Design review: a minibinder against a DUF2241 domain-containing protein

The binder covered a surface made mostly of two stretches of its target, a DUF2241 domain-containing protein from Betaproteobacteria. One was a strand running into a loop with both acidic and basic side chains. The other was a loop in which an arginine was followed by valine, proline and phenylalanine residues, with a helix nearby. The structures and binding changes described here were predicted by a computational model, and none was observed in an experiment.

Target sequence: MSGECDLERLVRHLAPKLHADHYVYCSFADHRLPDGLQPLCTFREAEGLTAIVERTQAESARVPFVFEARLITLTVHSSLEAIGLLATVASKLAAAGIPCNAIAAYHHDHILVPVAQAQQALAVLQRIATGSVHEPSPNTV

Starting design, an 85-residue minibinder: MSKEERLALVLRQARELLDALKRADLDDPGIVDRLQGRFSRIVQASNSGGYPYANPAFRAAVEFFAQSHAILREAKERAERAARQ

Modelled complex:
Amino acid sequence: MSGECDLERLVRHLAPKLHADHYVYCSFADHRLPDGLQPLCTFREAEGLTAIVERTQAESARVPFVFEARLITLTVHSSLEAIGLLATVASKLAAAGIPCNAIAAYHHDHILVPVAQAQQALAVLQRIATGSVHEPSPNTV
Amino acid sequence: MSKEERLALVLRQARELLDALKRADLDDPGIVDRLQGRFSRIVQASNSGGYPYANPAFRAAVEFFAQSHAILREAKERAERAARQ
Repeated sequence: MSGECDLERLVRHLAPKLHADHYVYCSFADHRLPDGLQPLCTFREAEGLTAIVERTQAESARVPFVFEARLITLTVHSSLEAIGLLATVASKLAAAGIPCNAIAAYHHDHILVPVAQAQQALAVLQRIATGSVHEPSPNTV
Repeated sequence: MSKEERLALVLRQARELLDALKRADLDDPGIVDRLQGRFSRIVQASNSGGYPYANPAFRAAVEFFAQSHAILREAKERAERAARQ
């Protein structure tokens, strides 16, 4: 009832936005962010500090990087208590063979996808947003 | 040079640089500067090569770079601390 209505409402308003910038993943074994980087995201791991930064910043700072990606923001406001939204997104992207590197941030969920698959990923997410309204009505008697 | 040959070169150079850093006198700023320059050149070649992350040689090179980067940063910070004393 209410949980189903909340998930269906979130899916209808998913409204994915593909950003123009290219991002890359860096890992710093000494757990220190080099000067001059303004990361999109950091995450402290046992192996080092993960930083997701604009590719141009990483190139200028001459730090090694991997996984060139584009950012898609799910512009619906996500609750940290919401159930099922990222699971739905990840399942649809996986079915399309697209890696789903999600960041569940304070206001929104975001995903990072390979540059080569960015338009395909956007199309998949747009179908999620419209797919919930095309479901047929339940059987009548 | 093919893309595979370029990656093999990057990996060899990454490994050799880490080995050099482990044996160097890192209190000598001239040595640190030369090894920093070497690091920067190899990293730039690696970053511009378009290598897929799934490639094991690329992952190995990135791991060597992560270790070399940490060693170089610590050497530079140690020198900066010494200069402030």

At the start, F39, V43 and N47 on the binder's second helix lay against target V63, P64 and F65. Binder Y53, in a loop, joined F58 and V62 of the third helix around target V66. Further along that helix, binder F65 met target P64, H69 met target F28, R73 reached target D30 and R32, and E77 paired with the same R32. Each candidate was made from the running best and compared with it.

Candidate 1 combined S40D in the second helix with E77D in the third. S40 had only grazed target R62, while E77 had formed a salt bridge with target R32. Introducing the pair was predicted to raise binding greatly, and this design became the running best. D40 packed against target R62 and formed a salt bridge with it, and D77 kept the bridge to target R32. The new charge pair was the likelier source of the gain, although this candidate alone could not separate the mutations.

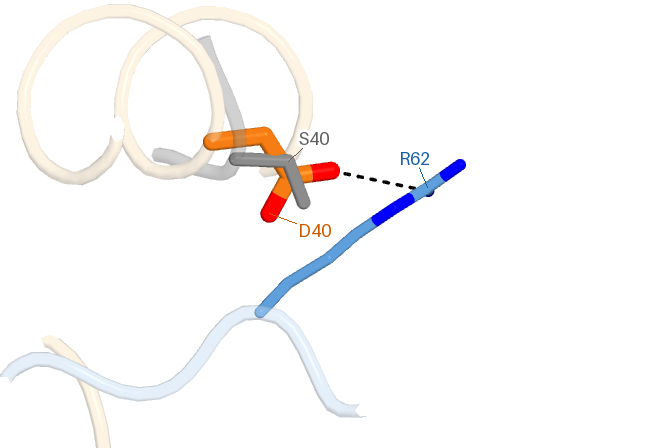
Binder S40D beside target R62, with the old side chain in gray, the new one in orange and the target in blue. Each close-up shows one of several predicted models, with close polar atoms joined by dashes; the description keeps to bonds found in a majority of the models.

Candidate 2 carried A66Y, at a third-helix alanine that had lightly touched target S27 and A29. Modelled against the target, the variant showed a loss in affinity and was set aside. The tyrosine packed against target S27 and P64, so added contact did not bring a better result. A large, rigid ring may have been awkward to fit between the target's strand and loop.

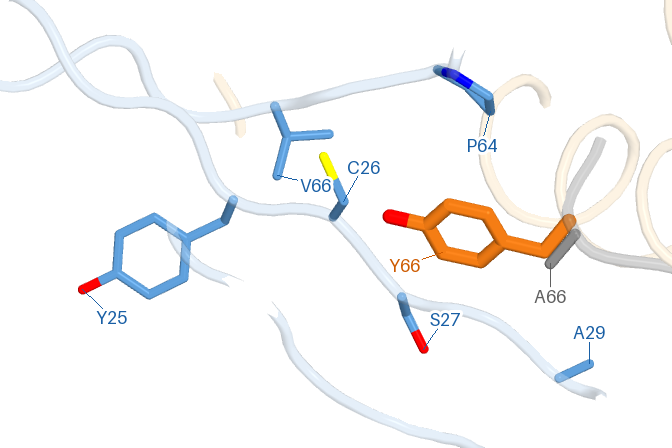
Binder A66Y with target Y25, C26, S27, A29, P64 and V66.

Candidate 3 made the mutation V43L in the second helix, where valine had rested on target P64. The predicted effect was strongly unfavorable for binding, and V43 stayed. Leucine reached target R62, V63 and P64, and binder H69 gained contact with target V63 and P64, but binder N47 lost its hydrogen bonds to the backbone of target V63 and F65. The longer side chain probably shifted the helix against the loop, trading well-placed polar contacts for less useful packing.

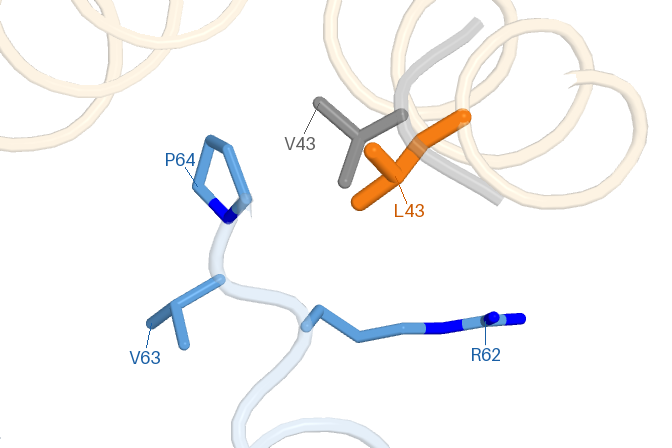
Binder V43L with target R62, V63 and P64.

Candidate 4 paired F39Q with S48V, both in the second helix. F39 had packed against target P64, and S48 had just reached target R55. Computed binding moved sharply downward, and neither mutation was kept. The model could not place this binder on the target with confidence, so no new contacts could be read. A polar amide may have been a poor partner for the proline, or valine may have suited position 48 badly, but neither change was tested alone.

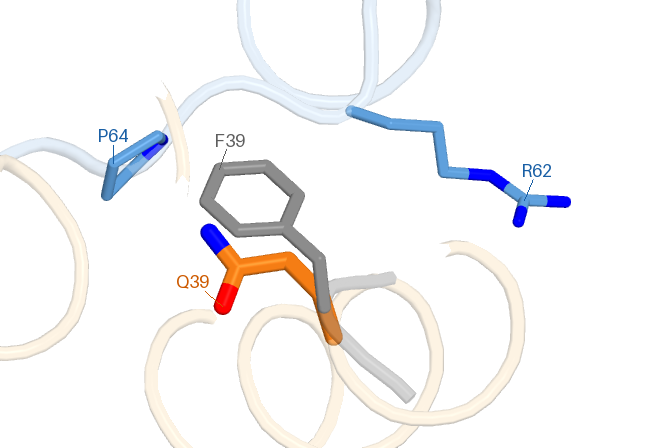
Binder F39Q with target R62 and P64.

Candidate 5 combined N47I and D77L. N47 had hydrogen-bonded to the backbone of target V63 and F65 while packing against that phenylalanine, and D77 had paired with target R32. Together the mutations pushed predicted binding far down, and the running best stood. There was again no reliable bound arrangement to inspect. Hydrocarbon side chains can supply neither hydrogen bonds nor a salt bridge, which plausibly explained the loss, though each mutation's share was unknown.

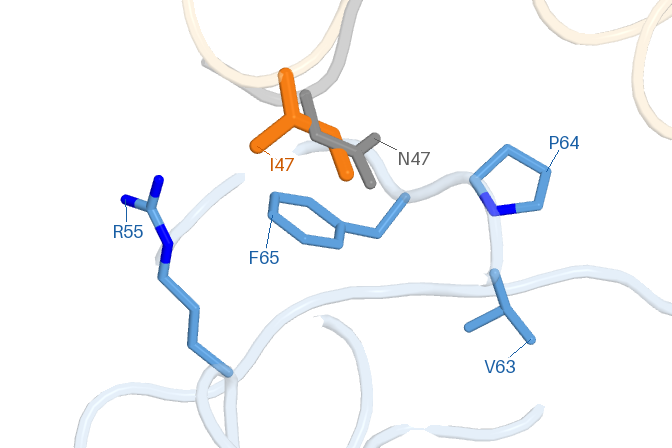
Binder N47I, laid onto the earlier design's pose, with target R55, V63, P64 and F65.

Candidate 6 carried F65L in the binder's third helix, where the phenylalanine had lain against target P64. Swapping in leucine was predicted to make a stronger binder, and the mutation joined S40D and E77D in the running best. L65 still packed against target P64, while binder F39 lost its contact with that proline. The contacts did not explain the gain, though removing a bulky ring may have eased crowding around the loop.

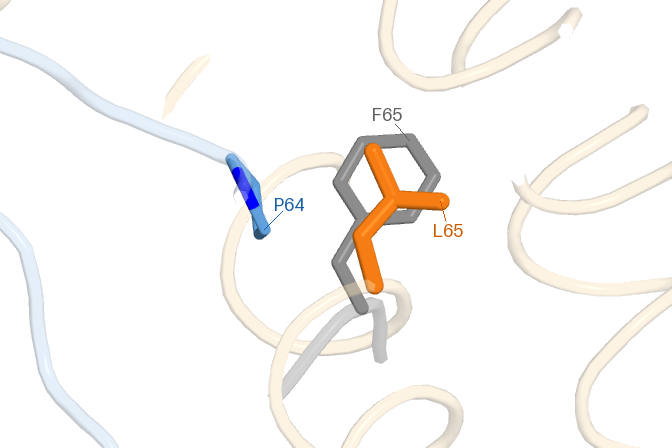
Binder F65L with target P64.

Candidate 7 made the mutation N47Y, replacing the asparagine that had bonded to the backbone of target V63 and F65. Introducing tyrosine was expected to lower binding greatly, and it was not kept. Y47 made a backbone hydrogen bond to target R55, bonded to the backbone of target A58 and V63, and packed against target E59, V63 and F65. Binder F39 and H69 gained contact with target P64, while binder A70 lost target D30. The bond to the target F65 backbone was gone, suggesting that the extra contacts of a large ring could not replace the fit of a compact amide.

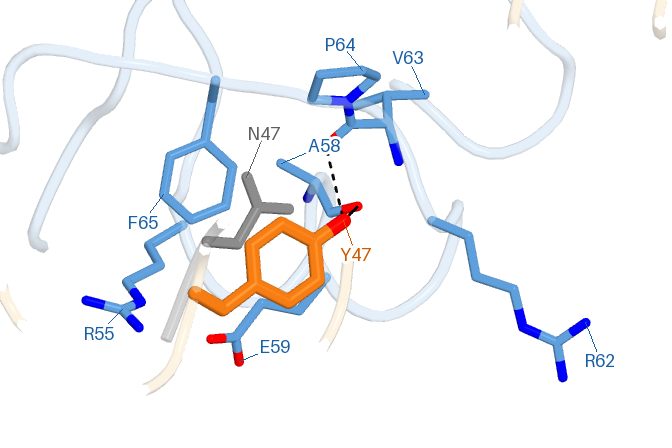
Binder N47Y with target R55, A58, E59, V63 and F65.

Candidate 8 combined N47Y with L65M, changing both the asparagine on the target loop's backbone and the leucine on target P64. The variant showed a large loss in modelled affinity and was dropped. Y47 made the same contacts as in the previous candidate, and M65 still lay against target P64. Since N47Y alone had been enough for a large loss, it was the probable cause here, and the flexible methionine did not rescue it.

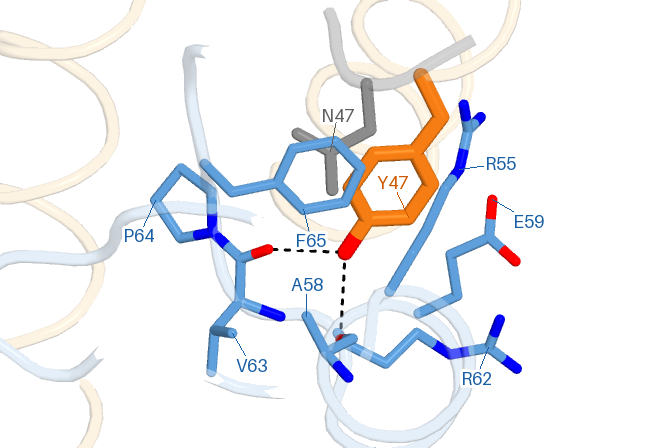
Binder N47Y in candidate 8, with target R55, A58, E59, V63, P64 and F65.

Candidate 9 carried F58H, at a third-helix phenylalanine that had packed against target V66. The computed effect on binding was roughly neutral, and the running best kept F58. Histidine only brushed target F65 and V66. That a more polar ring with looser contact did about as well suggested that close packing here contributed little.

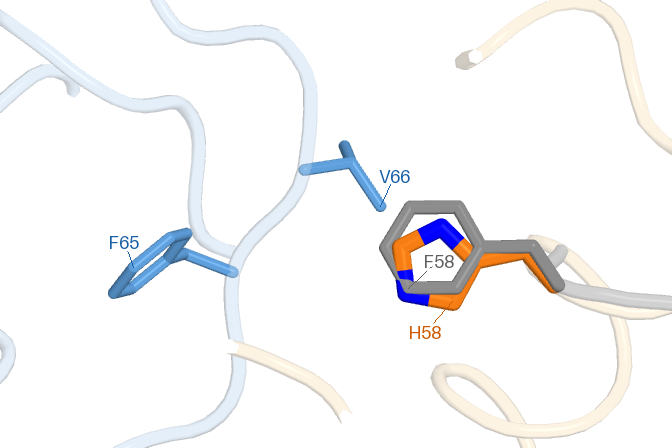
Binder F58H with target F65 and V66.

Candidate 10 made the mutation N47A, removing the amide that had bonded to the backbone of target V63 and F65. The predicted direction for binding was downward, so N47 stayed. Alanine still packed against target F65 and made a backbone hydrogen bond to target R55, but the bonds to the loop were lost. The decline was milder than with tyrosine, consistent with one cost for losing the amide and another for adding bulk.

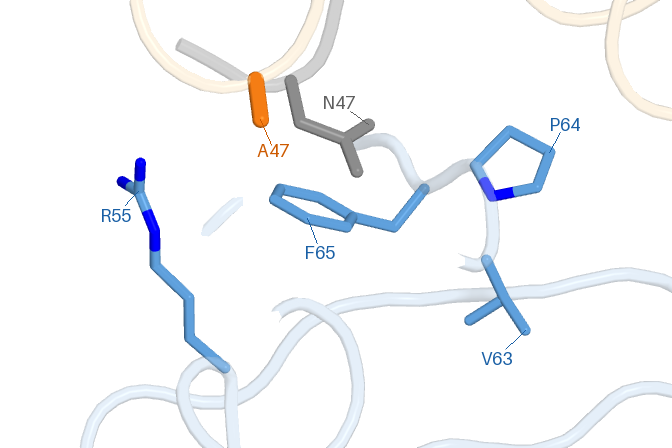
Binder N47A with target R55, V63, P64 and F65.

Candidate 11 carried Y53F in the loop between the binder's second and third helices, where tyrosine had rested against target V66. The mutation moved predicted binding essentially nowhere and was not carried forward. Phenylalanine kept the same contact, which implied that the ring did the packing and the hydroxyl was dispensable.

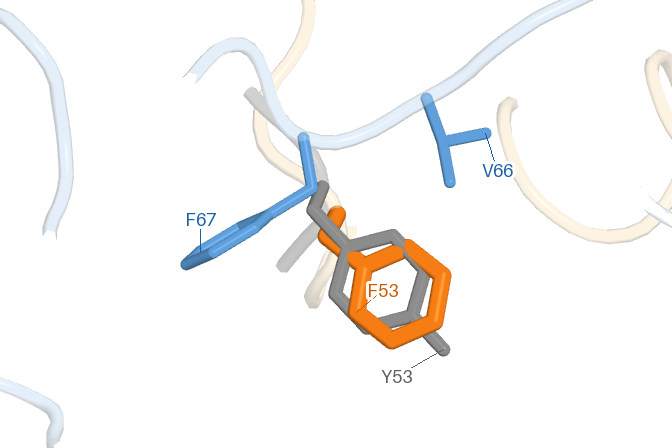
Binder Y53F with target V66 and F67.

Candidate 12 made the mutation A66I, at an alanine that by then lightly touched target S27, A29 and P64. Swapping in isoleucine gave a stronger binder in the prediction, and it entered the running best alongside S40D, F65L and E77D. I66 packed against target S27, while binder A70 lost contact with target D30. Tyrosine had also reached S27, so shape probably mattered: a medium-sized aliphatic side chain may have filled the space beside the strand without the crowding of a ring.

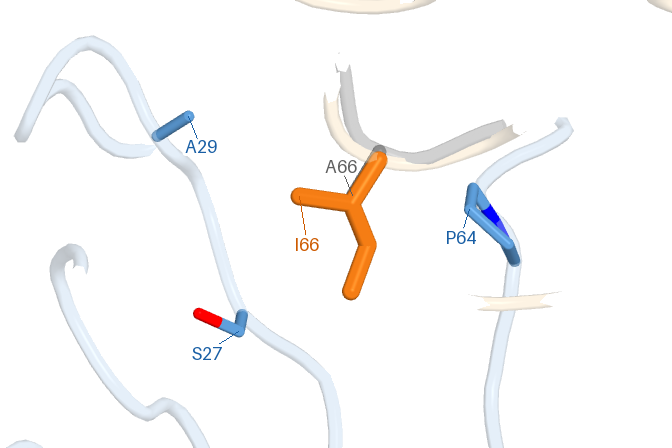
Binder A66I with target S27, A29 and P64.

Candidate 13 paired I66T with R73W. I66 had packed against target S27. R73 had formed a salt bridge with target D30, bonded to the backbone of target R32 and packed against target R32 and P34, despite the nearby positive charge of R32. Introducing both mutations was predicted to lower binding greatly, and neither was kept. T66 only skimmed target S27, A29 and P64. W73 packed against target D30, R32 and P34 without the arginine's polar bonds, and binder E74 gained a salt bridge to target R32. Lost packing at 66, lost polar bonds at 73, or both could have been responsible.

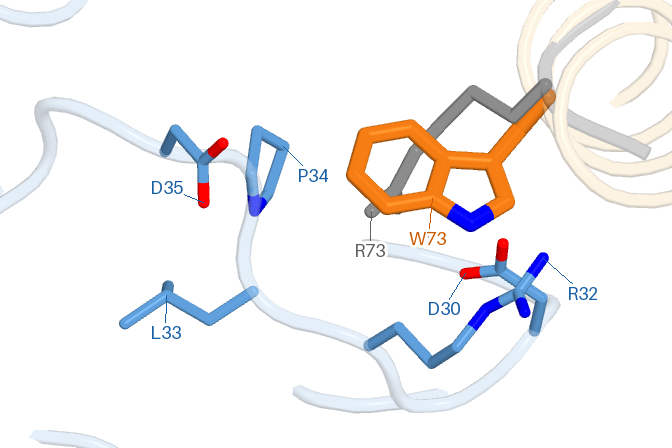
Binder R73W with target D30, R32, L33, P34 and D35.

Candidate 14 carried D77E, restoring the starting residue where aspartate had formed a salt bridge with target R32. The variant showed no real change in computed affinity, so D77 remained. Glutamate made the same bridge, and binder H69 gained contact with target V63. Either acid appeared to serve, which strengthened the inference that S40D had supplied the gain in candidate 1.

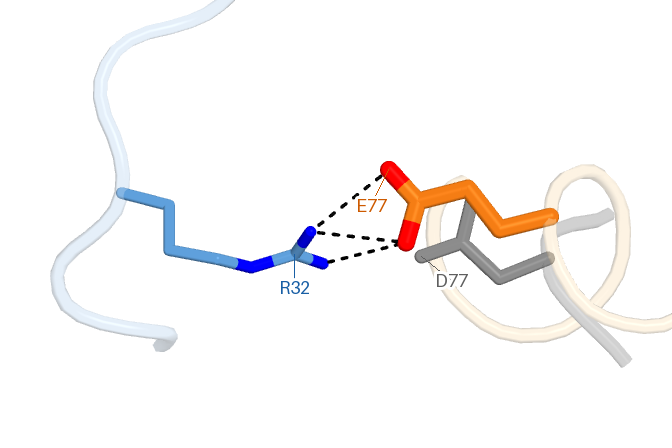
Binder D77E with target R32.

Candidate 15 combined Q44E in the second helix with H69M in the third. Q44 had made no lasting contact with the target, whereas H69 had packed against target F28. The predicted effect was strongly unfavorable for binding, and the running best was unchanged. The model found no dependable placement for this binder. Losing the histidine ring against F28 was a plausible cause, but an effect of the new negative charge at 44 could not be excluded.

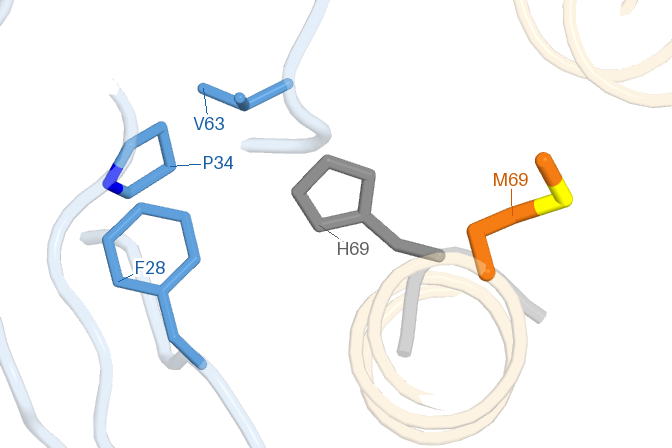
Binder H69M, laid onto the earlier design's pose, with target F28, P34 and V63.

Candidate 16 made the mutation L65G, removing the side chain that had lain against target P64. Modelled binding went in neither direction to any clear degree, and L65 was retained. Glycine hardly reached the proline, while binder H69 gained contact with target V63 and binder A70 regained target D30. Those contacts may have compensated, but the result also suggested that F65L had helped more by removing the ring than by supplying leucine.

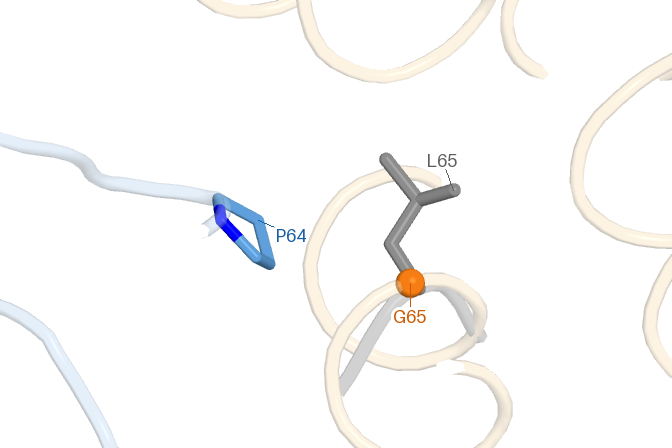
Binder L65G with target P64.

Candidate 17 carried F58V, again replacing the phenylalanine that had packed against target V66. This left predicted binding basically where it was, and F58 stayed. Valine made only glancing contact with target V66. As with histidine, the result implied that the interface depended little on a large hydrophobic side chain here.

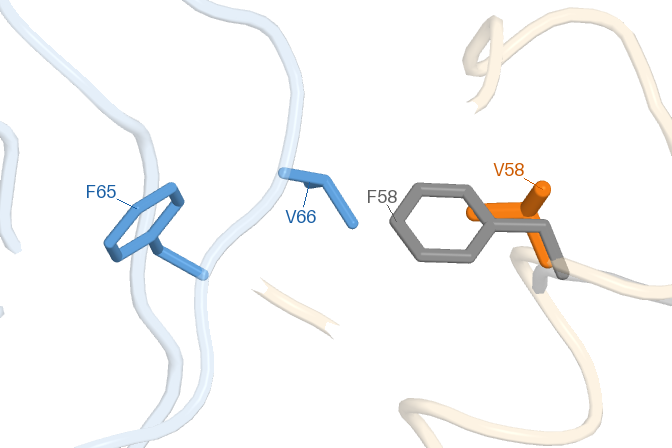
Binder F58V with target F65 and V66.

The best design overall was candidate 12, which carried S40D, F65L, A66I and E77D. It was predicted to bind far better than the starting design, and its interface was modelled with confidence.

Final design: MSKEERLALVLRQARELLDALKRADLDDPGIVDRLQGRFDRIVQASNSGGYPYANPAFRAAVEFLIQSHAILREAKDRAERAARQ

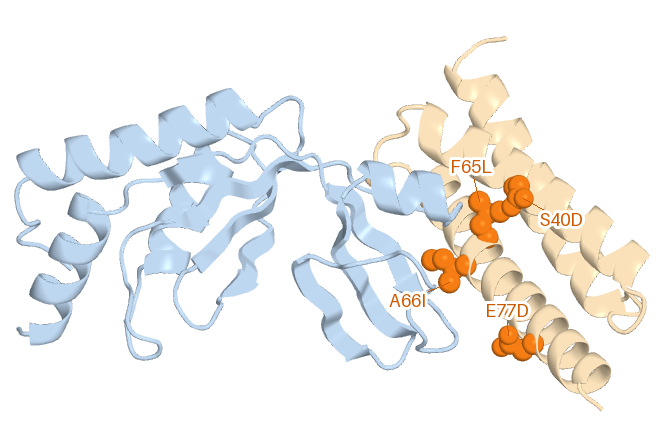
The whole final complex, with the target in pale blue, the binder in pale orange and the side chains that differ from the start as orange spheres.

Along the target loop from R62 to V66, the predictions favored compact, well-matched side chains. Binder position 47 was best as asparagine, bonded to the backbone of target V63 and F65. Position 43 did much better as valine than as leucine, and an aspartate at 40 gave target R62 a partner of opposite charge. Toward the target's strand and charged loop, the favored design had isoleucine at 66 against target S27, histidine at 69 against target F28, arginine at 73 on target D30 and the R32 backbone, and either acid at 77 facing target R32. The case for keeping binder F39, H69, R73 and a charge at 77 rested on paired mutations and was less certain.

The predictions left more freedom at binder position 53, which accepted phenylalanine, at 58, which accepted histidine or valine, and at 65, where leucine and glycine did about equally well. They argued against phenylalanine at 65, tyrosine at 66, extra bulk at 43 or 47, and giving up the hydrogen bonds to the target loop's backbone in exchange for more packing.